Scientist: The target is a ChrR family anti-sigma-E factor from Geminicoccus.

Target sequence: MSGAMDEMRHDLLLAHAAGRLPEPLALAVATHVALNRGARSQLLAYEALGGAFLEELDDVPPAPGSLEAVLARLDAPAPPAPVLHGLDQGVPAVLARHLPAPLDELPWVWRGPLSEYPLLTDIPGYDTRFFRLKAGWPVPKHTHEGTELTVVIRGAYRDNTGSYRRGDLALADASVDHRPWAERGEDCYCLAVTDAGRRLTDPILRLLNGVIRV

Starting minibinder: MRMLIIMLKLAIYMLGGLVDKLIEYIEQGKDPKTIAAQAKRADTMYKMVVKLINKIEEEEKKQ

Modelled complex:
Amino acid sequence: MSGAMDEMRHDLLLAHAAGRLPEPLALAVATHVALNRGARSQLLAYEALGGAFLEELDDVPPAPGSLEAVLARLDAPAPPAPVLHGLDQGVPAVLARHLPAPLDELPWVWRGPLSEYPLLTDIPGYDTRFFRLKAGWPVPKHTHEGTELTVVIRGAYRDNTGSYRRGDLALADASVDHRPWAERGEDCYCLAVTDAGRRLTDPILRLLNGVIRV
Amino acid sequence: MRMLIIMLKLAIYMLGGLVDKLIEYIEQGKDPKTIAAQAKRADTMYKMVVKLINKIEEEEKKQ
Repeated sequence: MSGAMDEMRHDLLLAHAAGRLPEPLALAVATHVALNRGARSQLLAYEALGGAFLEELDDVPPAPGSLEAVLARLDAPAPPAPVLHGLDQGVPAVLARHLPAPLDELPWVWRGPLSEYPLLTDIPGYDTRFFRLKAGWPVPKHTHEGTELTVVIRGAYRDNTGSYRRGDLALADASVDHRPWAERGEDCYCLAVTDAGRRLTDPILRLLNGVIRV
Repeated sequence: MRMLIIMLKLAIYMLGGLVDKLIEYIEQGKDPKTIAAQAKRADTMYKMVVKLINKIEEEEKKQ
């Protein structure tokens, strides 16, 4: 189990480094990287490898107009910096860009001990939600048919697969019957992405993992 | 061997991205020089993938 989880996390980081993740998965992975030093180090290594590959492609001319576009941006006045909410509450900047208010003031949809705020609702095939789990309470299982990727932002929760705290990444597929239980002390805030029957990693790479053995 | 597998996985992801961009350029009707340049980038990455596969096979034979 831990070996399969580690392989999935590496594959997600590789796909992220290559720019191949759909936006909801890219947000979850970027959030994980922002809160997890090991993940950040691994991503930087993969990005350095990607840069080496791109240098092998340097004989391809840039797209037409790219220099003109860069020069135009250098002459343009800087846009105002966006106001980011939640940074002082432990929300990393990459996620805060999607939040209209501090955590206490978000327009949460209340579901008893679970509160949720949907994100990226215009992207088909994925269900992305920011969750608040009431400290000390179990969360009712909400329905999903695919795989769920969860990043803990604050607090902690546990279920039958493990204990997860700030910066941890959890993976649950349809075969995992779990009920997260928020630990005492503070509410657990997490970002969850569920695919609506899609795979979290590239199908070609999953096939190759089954064929290529070390 | 583990580093070679990681490099292969990354190269395959990058190849997929280059091919997707090529298809996008064709669908957008980009000029033939832009399409040809992107096709060359994809071909170069494909050759890197093949080299990595061959290197992995060589390393397996040393076991």

Colleague: Every structure and binding effect described here is a computed prediction, not a laboratory measurement.

Scientist: Would the K9W+A37P+E60L variant hurt the binder's grip on the target?

Colleague: Yes, predicted binding is far weaker, and no reliable docked arrangement emerges. K9, in the binder's first helix, forms salt bridges with target E7 and D11 and a hydrogen bond with N209. Tryptophan cannot supply that positive charge, while proline at 37 may distort the binder's second helix. Either could explain the loss.

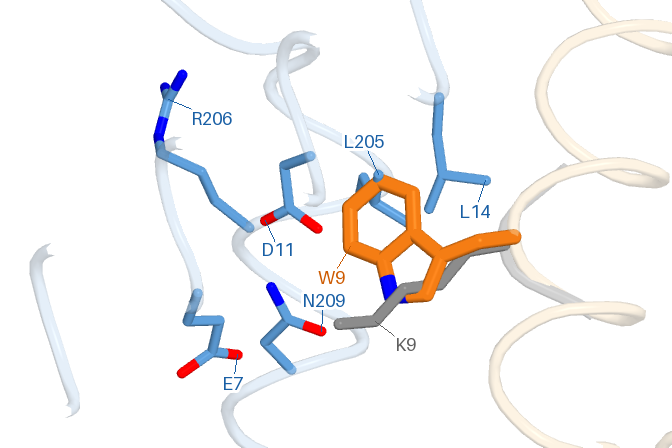
Binder K9W overlaid on the earlier pose near target E7, D11 and N209, with the old side chain gray, the new one orange and target residues blue. These views use one predicted model apiece and draw its polar contacts as dashes; only those that persist from model to model count as bonds in the text.

Scientist: Does I12K+R41S+L52F leave binding unchanged?

Colleague: Yes, roughly, in the prediction. Binder position 12 lets go of target L208, and position 41 loses target V60 while keeping L57. Meanwhile, the new F52 settles against target F53. These changes may offset each other, or each may matter little. The starting design remains the current lead.

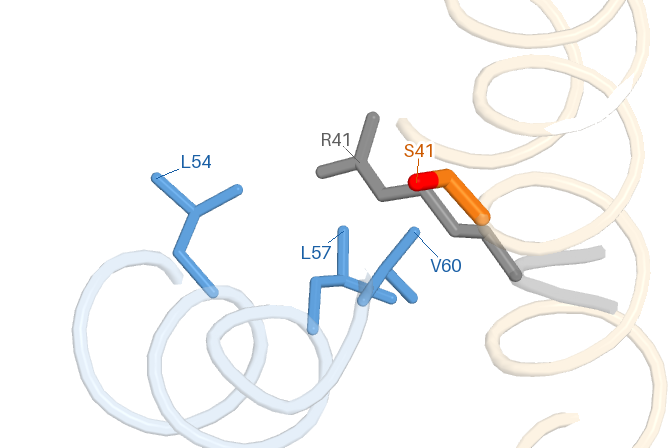
Binder R41S beside target L54, L57 and V60.

Scientist: Is complex formation favoured or disfavoured by A37L?

Colleague: Neither, as modelled. Binder A37 only grazes V60 and P61 in a target loop. Leucine reaches both more fully, but the added hydrophobic contact brings no clear benefit and is not kept.

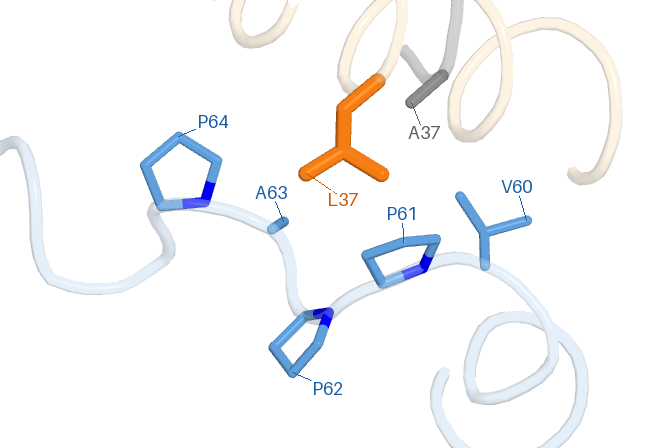
Binder A37L beside the target loop from V60 to P64.

Scientist: Would E60V loosen the binder's hold?

Colleague: No, binding is expected to hold steady. Neither glutamate nor valine has a lasting target contact from this spot near the binder's end, so the current lead stays.

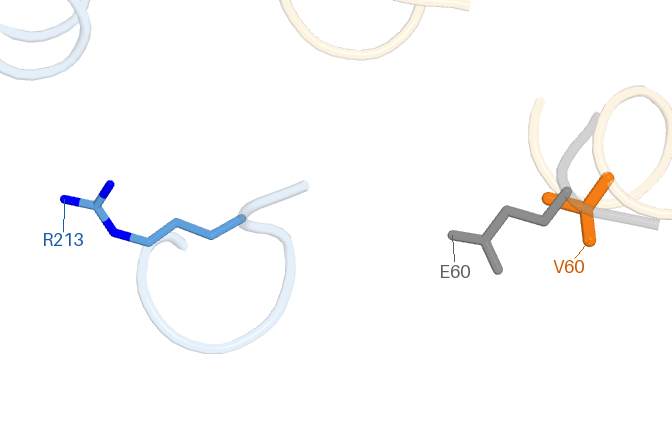
Binder E60V with target R213.

Scientist: Does binding stay the same with I12V?

Colleague: Yes, computed binding is about the same. The smaller valine still rests against target L208, apparently doing much the same hydrophobic job. The binder retains I12.

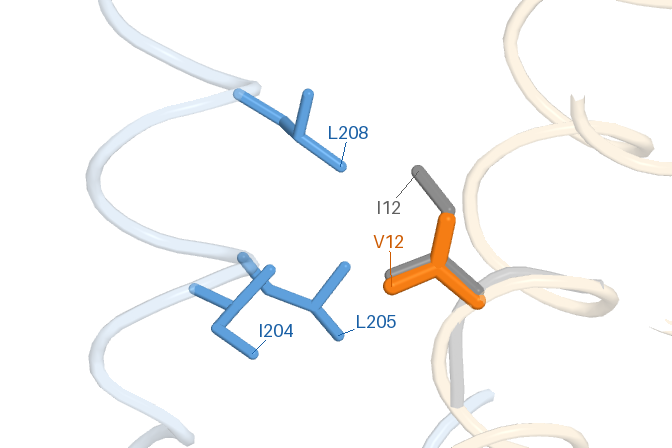
Binder I12V near target I204, L205 and L208.

Scientist: Does L10S favour or disfavour the complex?

Colleague: It disfavours the modelled complex, leaving the binder's placement uncertain. Binder L10 nestles among target L14, L49 and F53. Serine is small and polar, so it probably leaves that hydrophobic patch poorly covered.

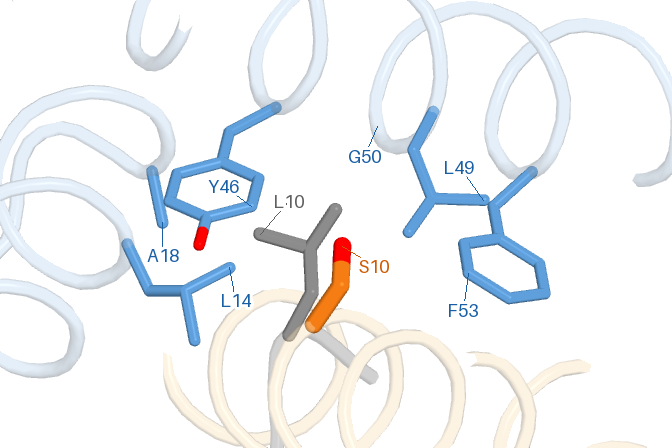
Binder L10S among target L14, L49 and F53.

Scientist: Would G16E hurt the grip?

Colleague: No, it improves predicted binding. Glycine at binder position 16 scarcely reaches target R20, whereas glutamate lies against it. A negative side chain suits that arginine, and replacing flexible glycine may also steady the first helix. This variant becomes the current lead.

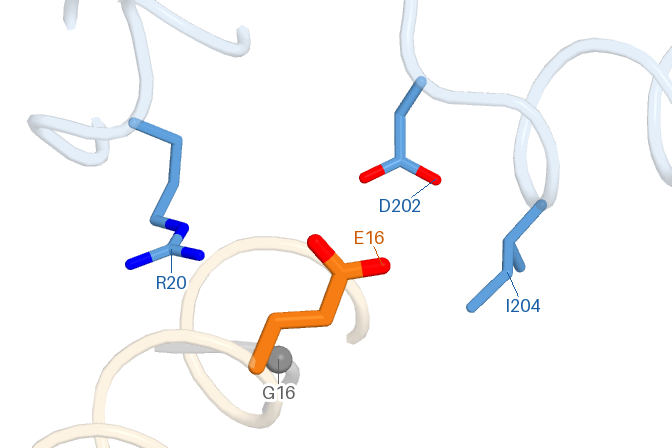
Binder G16E near target R20, D202 and I204.

Scientist: Does adding A11Q leave binding unchanged?

Colleague: No, predicted binding goes up, and the replacement is carried forward. Both alanine and glutamine touch target F53, while binder M45 loses its contact with that ring. Glutamine's longer chain may fit the ring better, though the contacts alone do not explain the gain.

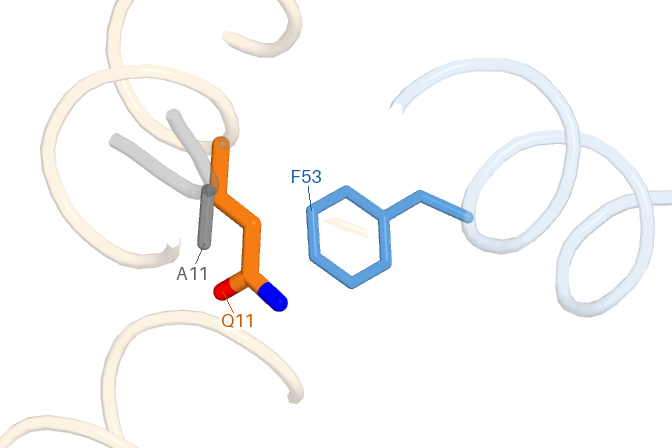
Binder A11Q beside target F53.

Scientist: Is complex formation helped or hindered by G17S?

Colleague: Hindered, according to the prediction. Binder G17 only brushes target R20, while serine makes hydrogen bonds to R20 and the backbone of target A18. Those new bonds do not account for a loss; perhaps crowding or the cost of shedding water outweighs them. Glycine stays.

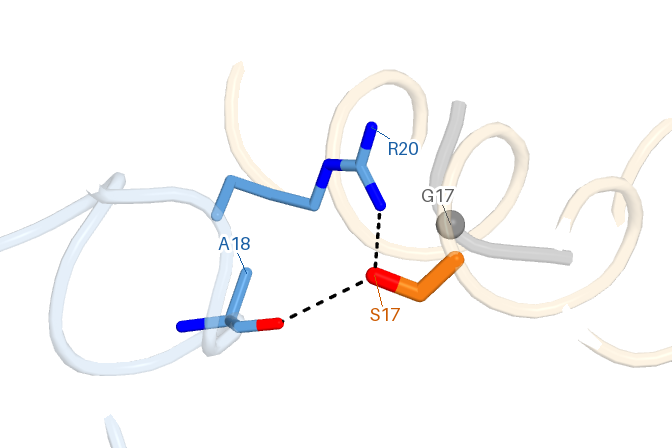
Binder G17S beside target A18 and R20.

Scientist: Would L52T weaken the interaction?

Colleague: No, it strengthens the modelled interaction and joins the current lead. Neither residue at binder position 52 keeps a steady contact with the target, and binder M45 loses touch with target L57. The contacts leave this improvement unexplained.

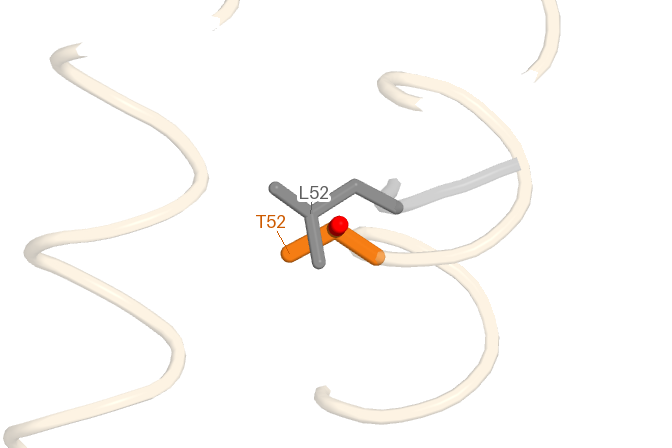
Binder L52T, with no target residue close enough to draw.

Scientist: Is binding unchanged by L10E+I12L+E57Y?

Colleague: No, predicted binding falls sharply, with no dependable placement of the binder. The likeliest cause is L10E, which would push a charge toward target L14, L49 and F53. Binder I12, on target L208, changes conservatively, and binder E57 has no stable contact to lose. Still, this variant cannot separate their effects.

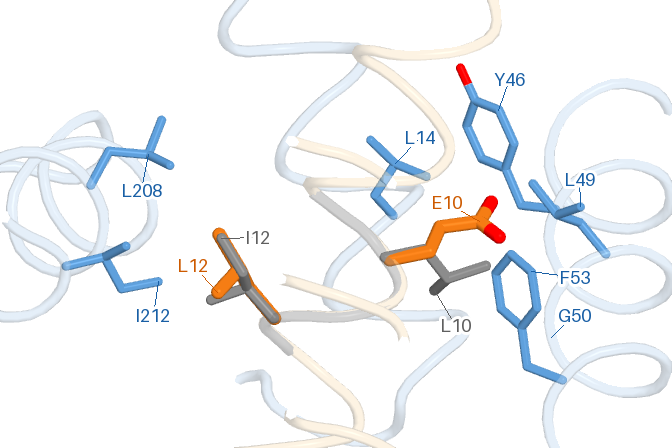
Binder L10E+I12L overlaid on the earlier pose near target L14, L49, F53 and L208.

Scientist: Is the complex favoured or disfavoured by I12L+Y25A+T34I?

Colleague: Favoured in the prediction, so all three enter the current lead. Binder L12 touches target I204 as well as L208, and position 34 shifts from target P64 to A63. Binder position 25 has no lasting contact before or after. Elsewhere, binder R41 gains a hydrogen bond to the backbone of target D58, and binder M45 regains target L57. Broader hydrophobic coverage may help, but no single replacement can take the credit.

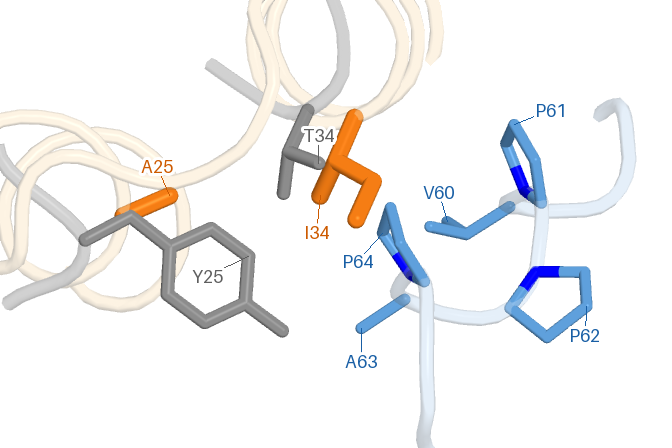
Binder T34I+Y25A with the target loop from V60 to P64.

Scientist: Would E16L+D31N+R41L hurt the binder's hold?

Colleague: Yes, computed binding is much weaker. Binder position 16 keeps target I204 but gives up a salt bridge with R20. Position 41 keeps target V60 but loses L57 and the D58 backbone bond, while position 31 loses a faint contact with target P64. Other contacts shift too, with binder L18 leaving target L57. Losing the polar links is a plausible cause, though neither is isolated here.

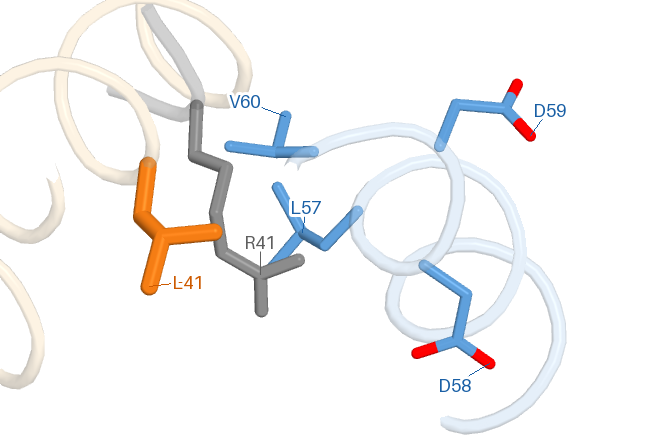
Binder R41L near target L57, D58 and V60.

Scientist: Does L10Q leave binding as it is?

Colleague: No, modelled binding drops steeply, and the binder has no well-defined position on the target. Glutamine is uncharged and closer to leucine in size than serine is, so its polarity probably suits target L14, L49 and F53 poorly.

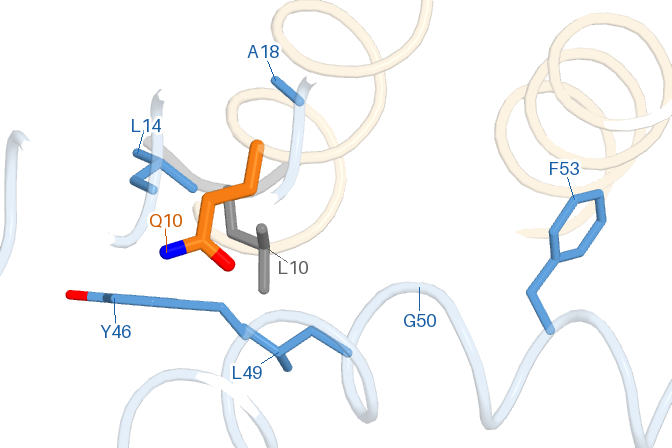
Binder L10Q among target L14, L49 and F53.

Scientist: Does M45V favour or disfavour complex formation?

Colleague: It strongly disfavours it in the prediction. Valine still touches target L57, but binder L10 trades target L14 for G50, binder M14 loses target G50, and binder L18 loses target L57. A short, branched side chain in the second helix may alter how the first helix sits.

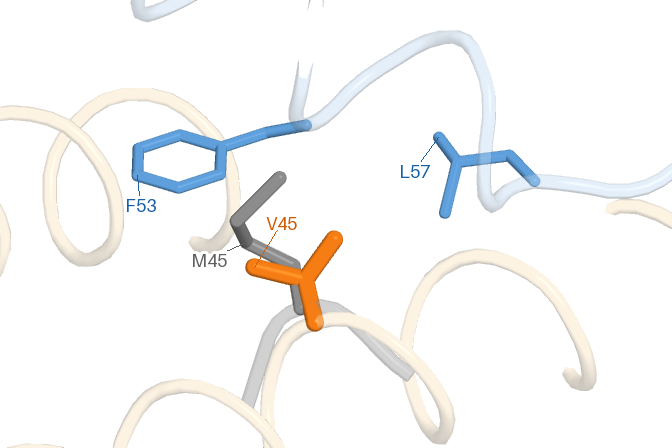
Binder M45V beside target F53 and L57.

Scientist: Would R41Q weaken the grip?

Colleague: No, predicted binding stays about level. Glutamine preserves the contacts with target L57 and V60 and the hydrogen bond to the D58 backbone, while binder Q38 picks up target V60. This suggests that position 41 can do without a positive charge. With no clear gain, the current lead keeps arginine.

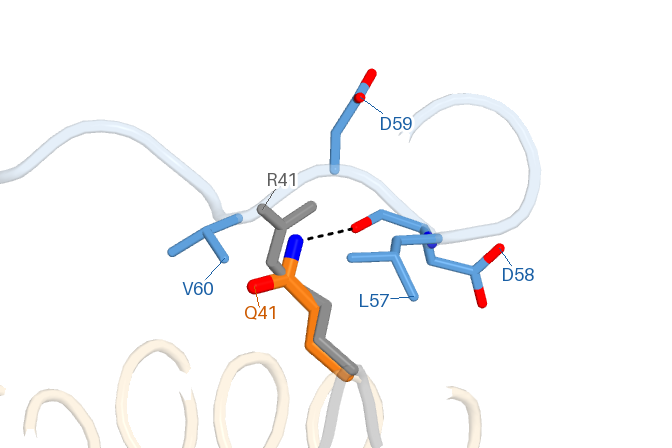
Binder R41Q near target L57, D58 and V60.

Scientist: Does Q11H leave binding unchanged?

Colleague: No, computed binding goes down by a large margin. Histidine touches target F53 just as glutamine does, so the contacts offer no explanation. Its rigid ring may fit poorly where small alanine and flexible glutamine are both accommodated.

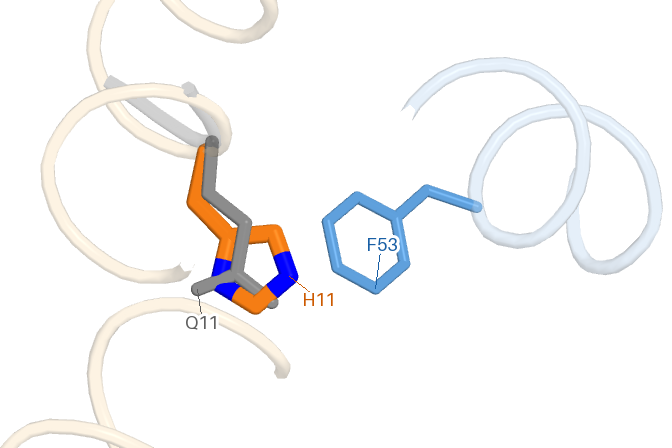
Binder Q11H beside target F53.

Scientist: Which design comes out best overall?

Colleague: The one carrying A11Q+I12L+G16E+Y25A+T34I+L52T. Its predicted binding is far better than the starting design's, and its interface is modelled with confidence.

Its sequence: MRMLIIMLKLQLYMLEGLVDKLIEAIEQGKDPKIIAAQAKRADTMYKMVVKTINKIEEEEKKQ

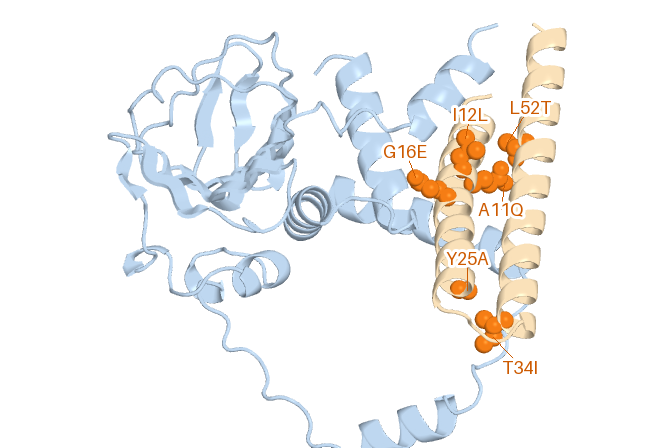
The whole final complex, with the target pale blue, the binder pale orange and side chains that differ from the start as orange spheres.

Scientist: What does this target want from a binder?

Colleague: The predictions favour a hydrophobic centre with complementary charges around it. In the binder's first helix, M7, L10 and M14 gather around target F53, while binder Y13 lies against target L14, A15, A18 and R20. Glutamine is the best of the residues tried at binder position 11, and leucine at 12 covers target I204 and L208. Binder K9 pairs with target E7 and D11, and binder E16 and D20 pair with target R20, although E16 also sits near the like charge of target D202.

In the second helix, the predictions favour methionine at binder position 45, against target L57. Position 41 accepts arginine or glutamine, both long enough to hydrogen-bond to the backbone of target D58, whose side chain pairs with binder K40. Threonine is preferred to leucine at binder position 52, despite having no steady contact.

They argue against polar or charged residues at binder position 10, histidine at 11, serine at 17 and valine at 45. Combinations that remove the salt bridges of K9 or E16 also fare badly. Extra contacts alone, as with A37L and G17S, do not guarantee better predicted binding.